The binder covers a surface of a DUF1033 family protein from an unclassified Sporosarcina where a helix lies beside a stretch of strand. Aliphatic and aromatic side chains form a patch there, bordered by charged residues.

Target sequence: MYEVVYMKADFEPWWMFEEWREYSVTSKTFTDSQSMQEHLQQLIEEMLPQFDYYEHRKGCFHAFWSDSEKHYCEGCEGDSQIYHGIIVLFNDRPNLS

Starting antibody Fv: VH: QVQLVQSGGGVVQPGRSLKLSCLASGYTYVVVHSNWVKQRPGRGLEWIGRIFESKDKTHYNQDFKDRFTISRDKSKNTLYLQMNSLRPEDTAVYYCARENYIGIVDWGQGTLVTVSS VL: DIQMTQSPSTLSASVGDRVTITCKASENINGDVSWYQQKPGKAPKLLIYGDDILYTGVPSRFSGSGSGTDFTLTISSLQPDDFATYYCGQYNSFTATFGQGTKVEVK

This is the structural model for those sequences.
């Protein structure tokens, strides 16, 4: 069971902090790798032109951001960088291959 | 099948300029960055810089930033490296390399540039 | 800028040997090291990405490991086709850096 999670948080998706699922905006599940890969490719294609920066890790973590998108954090003494993340999972673990 | 076909090399005198080309064909994946890499004879790989293709935003190794410029023509699917004020130490093979969401996956065949008097 | 330091620079080995090449990053890079093989007169080709993920078509005798700043490429049983120069590399949204290379040559 593959899952492609789109999330929005003030940290990059590859940290996978314990509460990371709370930042999930949407997700979609797939029973086969090909359908998952087609969806992932389409999502990346849609997101690349929307943001100034892109970074990826281990083939399953993706982060998109722009310097202009920040969130005021009262407890953080200022603005926090907002990251739009994609995590690809297989059986609830990062899809590392 | 993806192919990166390079051209534009040759022998030039110091102080002159060259523009290298890298034509992509058989394009089947989302390209994130297009990179240029230098390799002097008998030496290692040295990253020159890249272009973030969706925004045409460039980043450079500081050693090349003032003399080399990366650009592309989207309509021709061609990446360029403009090299100015060439020096003998710029004698090298130059590779273009394409990066998708897992990393740099395809390399051109390399273009030899020789800078000598 | 992140620096990548490979060791050794040159390694002499025989067919069947276990070969280990190391790469040290100047700072924590969150596990996104790639490994490349290059033969004379040819372009590099990708072997390993994401520290330990085998690229399509790469023989299973190649493996990657490491985390943080220290990364390793291992060839479990060296074959004649494996005499080549190997590079580690990292890249992020701004820059990319290669190690200086390790030449694996016949003992």
């Amino acid at each position: 069971m593959y899952e492609v999670v789109y999330m929005k948080a003030d940290f990059e998706p590859w940290w996978m902090f314990e509460e990371w699922r709370e930042y999930s905006v949407t997700s979609k599940t797939f029973t086969d790798s090909q359908s998952m890969q087609e969806h992932l490719q389409q999502l990346i294609e849609e997101m690349l032109p929307q943001f100034d920066y892109y970074e990826h890790r281990k083939g399953c973590f993706h982060a998109f951001w722009s310097d202009s998108e920040k969130h005021y954090c009262e407890g953080c003494e200022g603005d926090s960088q907002i990251y739009h993340g994609i995590i690809v999972l297989f059986n609830d673990r990062p899809n590392l291959s | 099948q993806v192919q990166l076909v390079q051209s534009g090399g040759g022998v030039v005198q110091p102080g002159r300029s060259l523009k290298l080309s890298c034509l992509a064909s058989g394009y089947t994946y989302v390209v994130v960055h297009s990179n240029w890499v230098k390799q002097r004879p008998g030496r290692g790989l040295e990253w020159i810089g890249r272009i973030f293709e969706s925004k045409d935003k460039t980043h450079y190794n500081q050693d090349f930033k003032d003399r080399f410029t990366i650009s592309r023509d989207k309509s021709k699917n061609t990446l360029y490296l403009q090299m100015n004020s060439l020096r003998p130490e710029d004698t090298a093979v130059y590779y273009c390399a394409r990066e998708n969401y897992i990393g740099i996956v395809d390399w051109g065949q390399g273009t030899l540039v020789t800078v000598s008097s | 800028d992140i620096q990548m330091t490979q060791s050794p620079s040159t390694l002499s080995a025989s067919v069947g040997d276990r070969v280990t090449i190391t790469c040290k990053a100047s700072e924590n890079i969150n596990g996104d090291v790639s490994w490349y093989q290059q033969k004379p007169g040819k372009a590099p080709k990708l072997l390993i990405y994401g520290d330990d993920i085998l690229y399509t078509g790469v023989p299973s005798r190649f493996s990657g490991s490491g985390s943080g700043t220290d990364f390793t490429l291992t060839i479990s049983s060296l074959q004649p086709d494996d005499f080549a120069t190997y590079y580690c590399g990292q890249y992020n949204s701004f820059t990319a850096t290669f190690g200086q290379g390790t030449k694996v040559e016949v003992k």

All structures and binding effects described here come from computed models of the complex, not from measurement. Antibody residues carry the prefix H: (heavy) or L: (light), target residues carry none, and numbering is sequential along each chain. Each variant is made from the parent sequence, the best design so far.

## Variant 1

H:Tyr101Ile/L:Ser93Val is predicted to improve binding. In CDR-H3, isoleucine gives up tyrosine's hydrogen bond to Gln37 and contact with Leu40, but still rests against Ile44 and His62 and keeps its backbone hydrogen bond to His56. In CDR-L3, valine packs against Tyr53 and Trp65, where serine only grazed the target. Better nonpolar fit at either site may account for the gain. Both substitutions are carried forward.

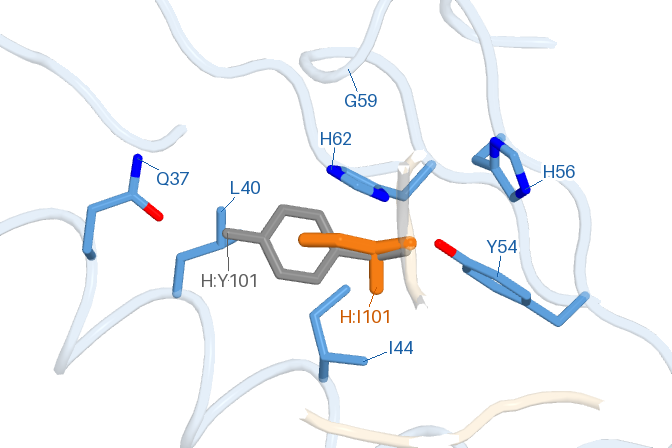
H:Tyr101Ile, with the old side chain in gray, the new in orange, and target residues including Gln37, Ile44 and His62 in blue. Throughout, dashed lines are the polar contacts of just the one model drawn; some don't hold up in repeat predictions, and the text doesn't count them.

## Variant 2

The expected effect of L:Asn30Trp/L:Tyr49Met on affinity is detrimental. The CDR-L1 tryptophan reaches Trp14 as well as Trp15, while the framework methionine loses a marginal contact with Gly59. Although the heavy chain gains contacts, L:Asp32 loses its hydrogen bond to the Lys58 backbone, which may contribute to the decline. The parent sequence stands.

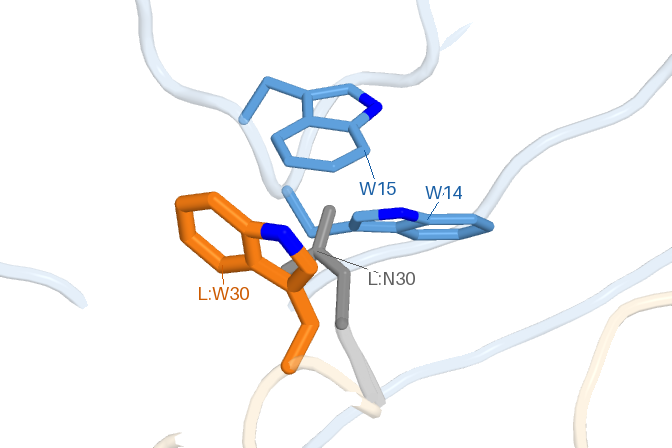
L:Asn30Trp beside Trp14 and Trp15, with the old binder laid onto the new pose.

## Variant 3

H:Val30Ile/L:Asn30Asp raises predicted binding over the parent sequence. The longer CDR-H1 side chain adds Ile44 to its contacts with Gln41 and Glu45, plausibly filling space along the helix. L:Asp30 only brushes Trp15 and Arg57, whereas asparagine packed against Trp15, but its charge may suit the nearby arginine. The pair is retained.

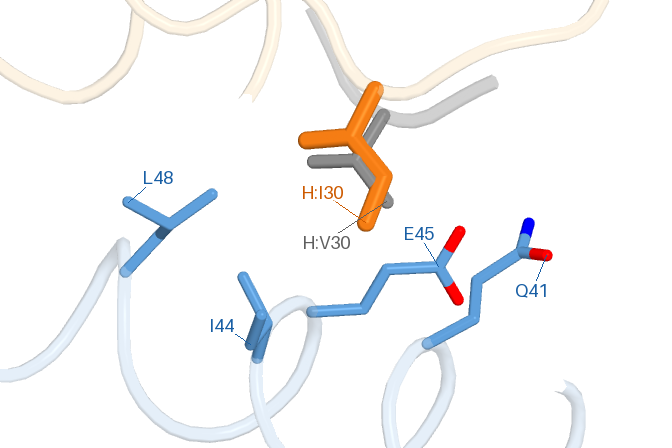
H:Val30Ile with Gln41, Ile44, Glu45 and Leu48.

## Variant 4

For H:Asn100Thr/L:Asp51Trp/L:Asn92Asp/L:Phe94Thr, modelled binding is sharply down. In CDR-L2, tryptophan lies against Lys58 but cannot reproduce aspartate's salt bridge, and in CDR-L3, threonine loses phenylalanine's contact with Tyr53. L:Asp92 stays peripheral. The losses appear to outweigh a new backbone hydrogen bond from H:Thr100 to His56 and a replacement salt bridge from L:Asp52 to Lys58. The set is discarded.

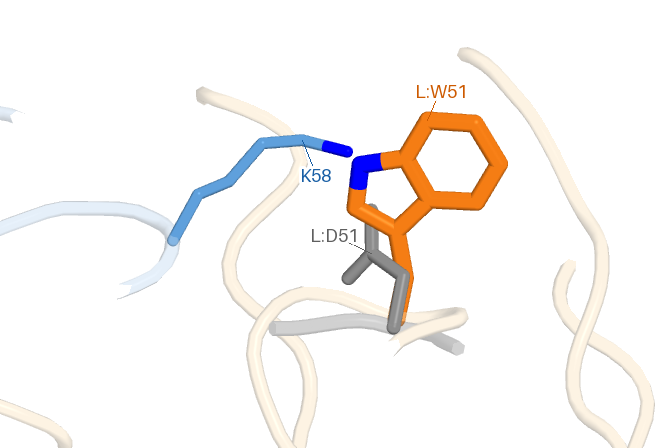
L:Asp51Trp next to Lys58.

## Variant 5

H:Lys55Tyr/H:Glu99Gln/L:Asp32Ala/L:Val93Gln is predicted to underperform the parent sequence by a wide margin. In the parent, H:Lys55 forms a salt bridge with Asp52, H:Glu99 hydrogen-bonds to His56, L:Asp32 bonds to the Lys58 backbone, and L:Val93 touches Trp65. The variant cannot be placed reliably on the target, so its contacts are unknown and no single substitution can be blamed. None is kept.

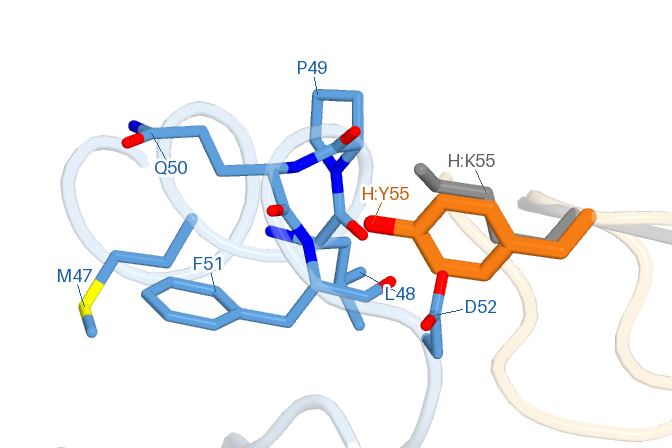
H:Lys55Tyr near Pro49, Phe51 and Asp52, with the variant laid onto the parent's pose.

## Variant 6

H:Phe52Thr/H:Glu99Leu worsens predicted binding. The CDR-H2 phenylalanine spans Leu48, Asp52, Tyr53 and Tyr54, whereas threonine makes no lasting contact. In CDR-H3, leucine touches His56 but cannot hydrogen-bond to it as glutamate does. Either loss could explain the result, despite new heavy-chain backbone bonds to Gln41. The parent sequence is unchanged.

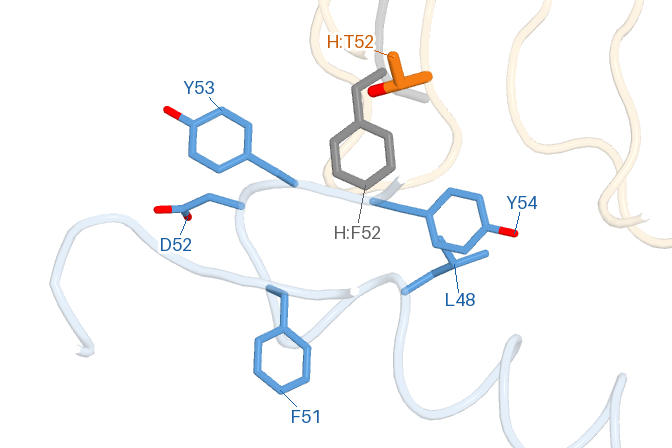
H:Phe52Thr with Leu48, Asp52, Tyr53 and Tyr54.

## Variant 7

The computed effect of H:Ile30Tyr/H:Lys57His on affinity is strongly detrimental. Tyrosine meets the same helix residues as isoleucine, and the CDR-H2 histidine keeps lysine's contact with Asp52 while adding a hydrogen bond to its backbone. The contacts do not explain the decline, and both substitutions are dropped.

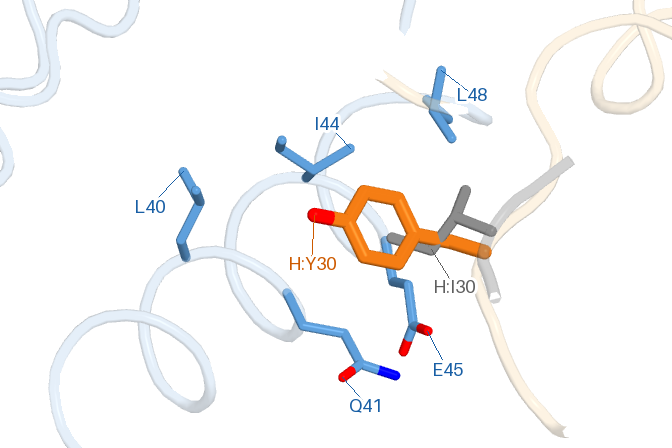
H:Ile30Tyr beside Gln41, Ile44 and Glu45.

## Variant 8

H:Lys57Ser/L:Asp32Lys lowers predicted binding relative to the parent sequence. Serine no longer reaches Asp52. The CDR-L1 lysine gains a salt bridge with Glu55, but forfeits aspartate's hydrogen bond to the Lys58 backbone and brings positive charge close to Arg57, which is probably unfavorable. The bond from H:Glu99 to His56 also disappears. Neither substitution is retained.

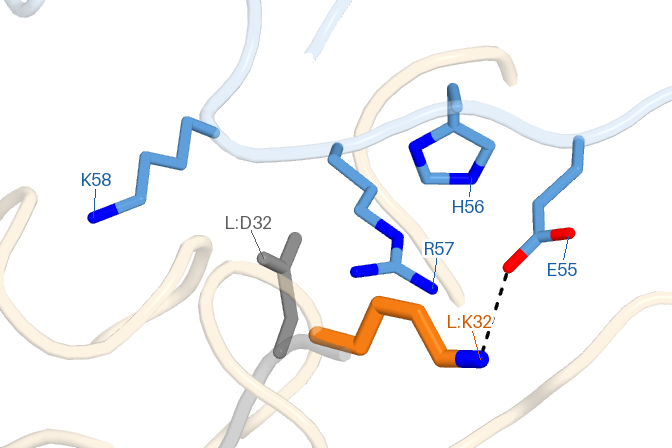
L:Asp32Lys with Glu55, His56, Arg57 and Lys58.

## Variant 9

With H:Ile101Tyr/L:Asp30Asn/L:Tyr55His/L:Tyr91Ser, binding is expected to fall. The restored H:Tyr101 hydrogen-bonds to Gln37 and Gln41, L:Asn30 is marginal, and the other substituted sites make no steady contact before or after. Elsewhere, H:Val32 leaves Leu48, H:Phe52 leaves Asp52, and the H:Lys55 salt bridge breaks, suggesting a poorer overall seating of the heavy chain. The parent sequence remains.

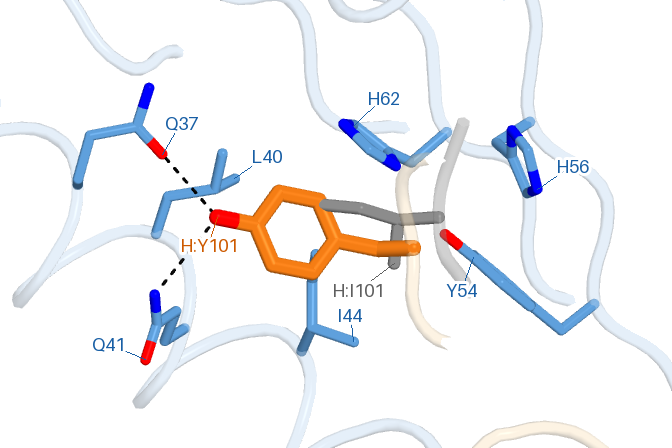
H:Ile101Tyr among Gln37, Gln41, Ile44 and His62.

## Variant 10

H:Phe52Ser/H:Ile101Arg underperforms the parent sequence in predicted binding. Serine, like threonine earlier, loses all of phenylalanine's packing. Arginine keeps isoleucine's contacts and extends to Gln37 and Leu40, much as the starting tyrosine does. The missing aromatic ring is a likely cause, though it is not isolated here. The variant is set aside.

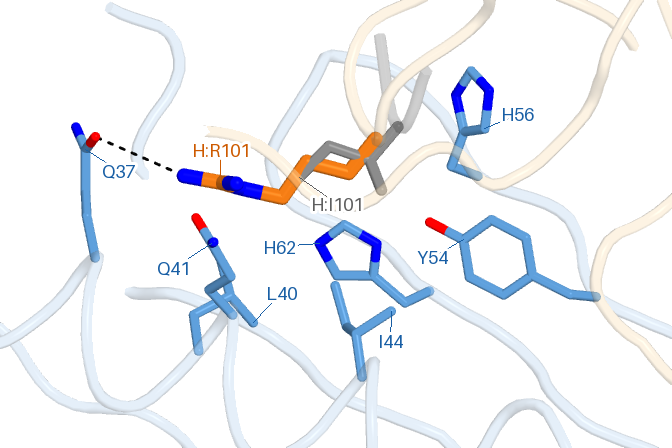
H:Ile101Arg with Gln37, Leu40, Ile44 and His62.

## Variant 11

H:Lys57Pro/L:Ile53Val is predicted to worsen binding greatly. Proline scarcely reaches Asp52, and the shorter CDR-L2 side chain withdraws from Lys58 and Leu96 to skim Ser97. The backbone hydrogen bond from L:Gly50 to Lys58 is lost too. A looser hold on both Asp52 and Lys58 may be responsible. Neither change is carried forward.

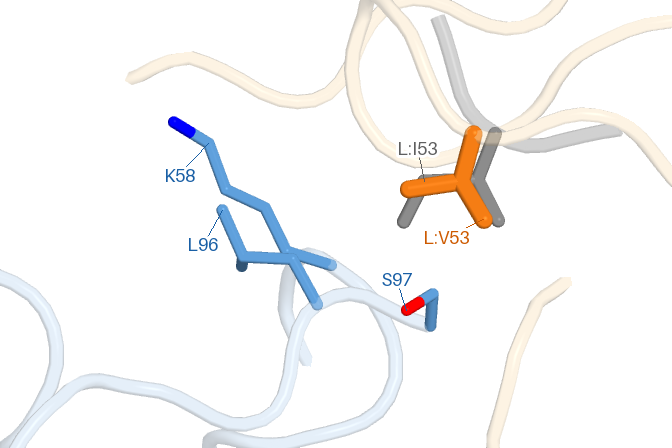
L:Ile53Val near Lys58, Leu96 and Ser97.

## Variant 12

The expected effect of H:His33Leu/H:Gly103His on affinity is severely detrimental. In the parent, H:His33 of CDR-H1 lightly touches Tyr54 and Glu55, and H:Gly103 of CDR-H3 grazes His56. The variant yields no dependable model of the complex. Such faint contacts explain little, although these residues might support the shape of their loops. The parent sequence is kept.

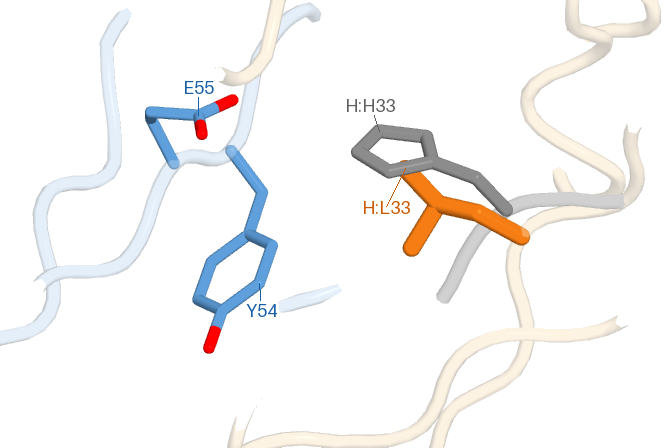
H:His33Leu beside Tyr54 and Glu55, with the variant laid onto the parent's pose.

## Variant 13

H:Ser54Tyr lifts modelled binding above that of the parent sequence. This CDR-H2 position trades a hydrogen bond to the Leu48 backbone for packing that covers Pro49 as well as Leu48. Other contacts shift, with H:Lys57 and L:Val93 meeting Tyr53 as H:Phe52 leaves it. The gain belongs to this substitution alone, probably through broader coverage of the helix end, and it is adopted.

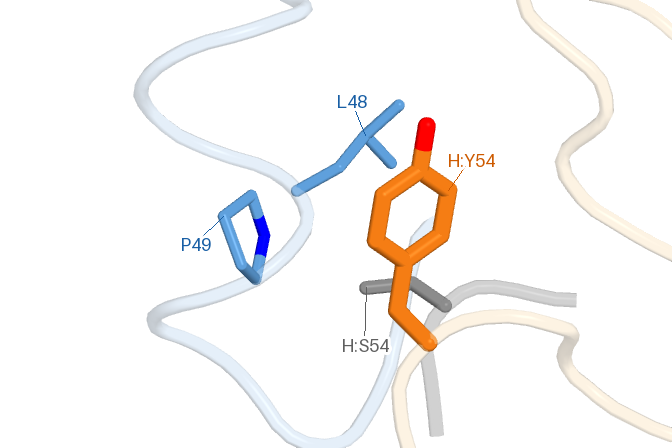
H:Ser54Tyr with Leu48 and Pro49.

## Variant 14

For H:Lys55Arg/H:Ile102Val/L:Asn92Ser/L:Val93Thr, predicted binding is up. Arginine preserves the Asp52 salt bridge and adds hydrogen bonds to the backbone of Pro49 and Gln50, where carbonyls at the helix end suit a guanidinium group. Threonine leaves Tyr53 but stays against Trp65 and hydrogen-bonds to Arg57. H:Val102 and L:Ser92 remain peripheral, while H:Arg50 gains a salt bridge with Glu55. The added polar bonds plausibly underlie the improvement, and the whole set is retained.

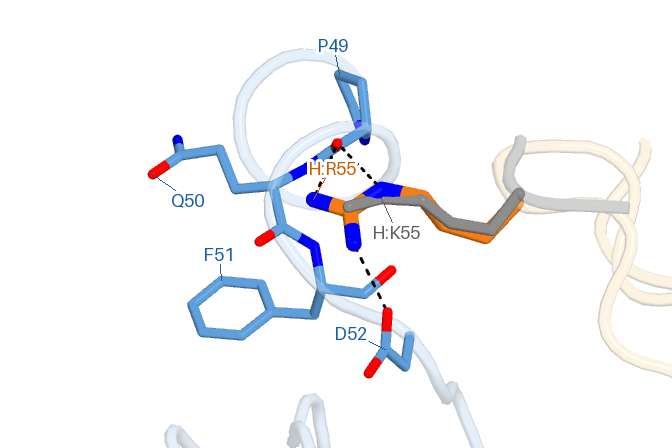
H:Lys55Arg with Pro49, Gln50, Phe51 and Asp52.

## Variant 15

H:Tyr54Ala/L:Thr93Ala is predicted to underperform the parent sequence. H:Ala54 still touches Leu48 but misses Pro49, and L:Ala93 loses both the Arg57 hydrogen bond and the Trp65 contact. Alanine seems too small at one or both sites, even though H:Arg55 gains contacts. The variant is not adopted.

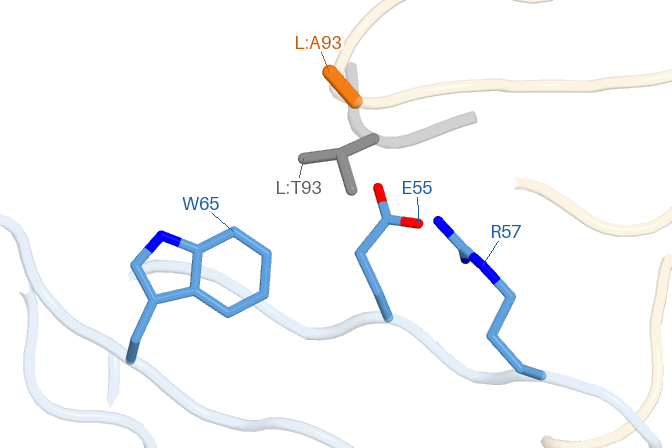
L:Thr93Ala near Glu55, Arg57 and Trp65.

## Final design and target preferences

Variant 14 is the best design, with a confidently modelled interface and predicted binding far better than at the start. It carries H:Val30Ile/H:Ser54Tyr/H:Lys55Arg/H:Tyr101Ile/H:Ile102Val and L:Asn30Asp/L:Asn92Ser/L:Ser93Thr.

Final sequence: VH: QVQLVQSGGGVVQPGRSLKLSCLASGYTYIVVHSNWVKQRPGRGLEWIGRIFEYRDKTHYNQDFKDRFTISRDKSKNTLYLQMNSLRPEDTAVYYCARENIVGIVDWGQGTLVTVSS VL: DIQMTQSPSTLSASVGDRVTITCKASENIDGDVSWYQQKPGKAPKLLIYGDDILYTGVPSRFSGSGSGTDFTLTISSLQPDDFATYYCGQYSTFTATFGQGTKVEVK

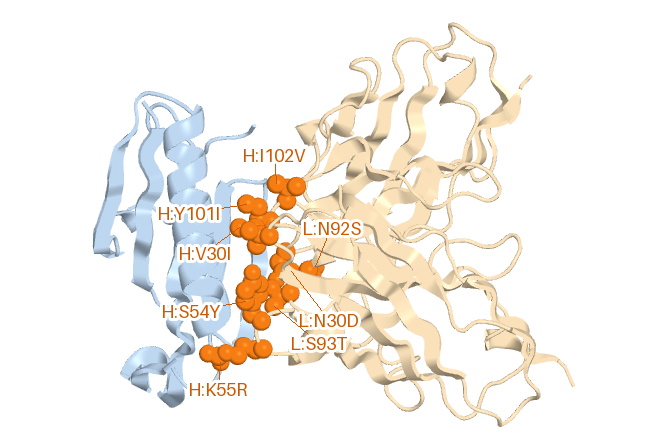
The final complex, with the target in pale blue, the binder in pale orange, and side chains that differ from the start as orange spheres.

The predictions favor nonpolar coverage of the helix and adjoining strand: isoleucine at H:30 and H:101 around Ile44, phenylalanine at H:52 across Leu48, Tyr53 and Tyr54, and tyrosine at H:54 over Leu48 and Pro49. Only H:Ser54Tyr is tested alone, so the other preferences are inferred from combined substitutions.

Around this patch, the models favor complementary polar groups. H:Arg55 pairs with Asp52 and the nearby backbone, H:Lys57 lies along Asp52 and Tyr53, and H:Glu99 and the CDR-H3 backbone hold His56. The acidic L:Asp32 and L:Asp51 face Arg57 and Lys58, L:Ile53 rests on Lys58, and a small branched residue at L:93, threonine in the best design, sits against Trp65.

The predictions disfavor variants that shrink H:52, truncate H:54 and L:93 to alanine, or put tyrosine at H:30 or tyrosine or arginine at H:101. They likewise argue against replacing H:Lys57, changing H:His33 and H:Gly103 together, and removing or reversing the acidic charges facing His56, Arg57 and Lys58.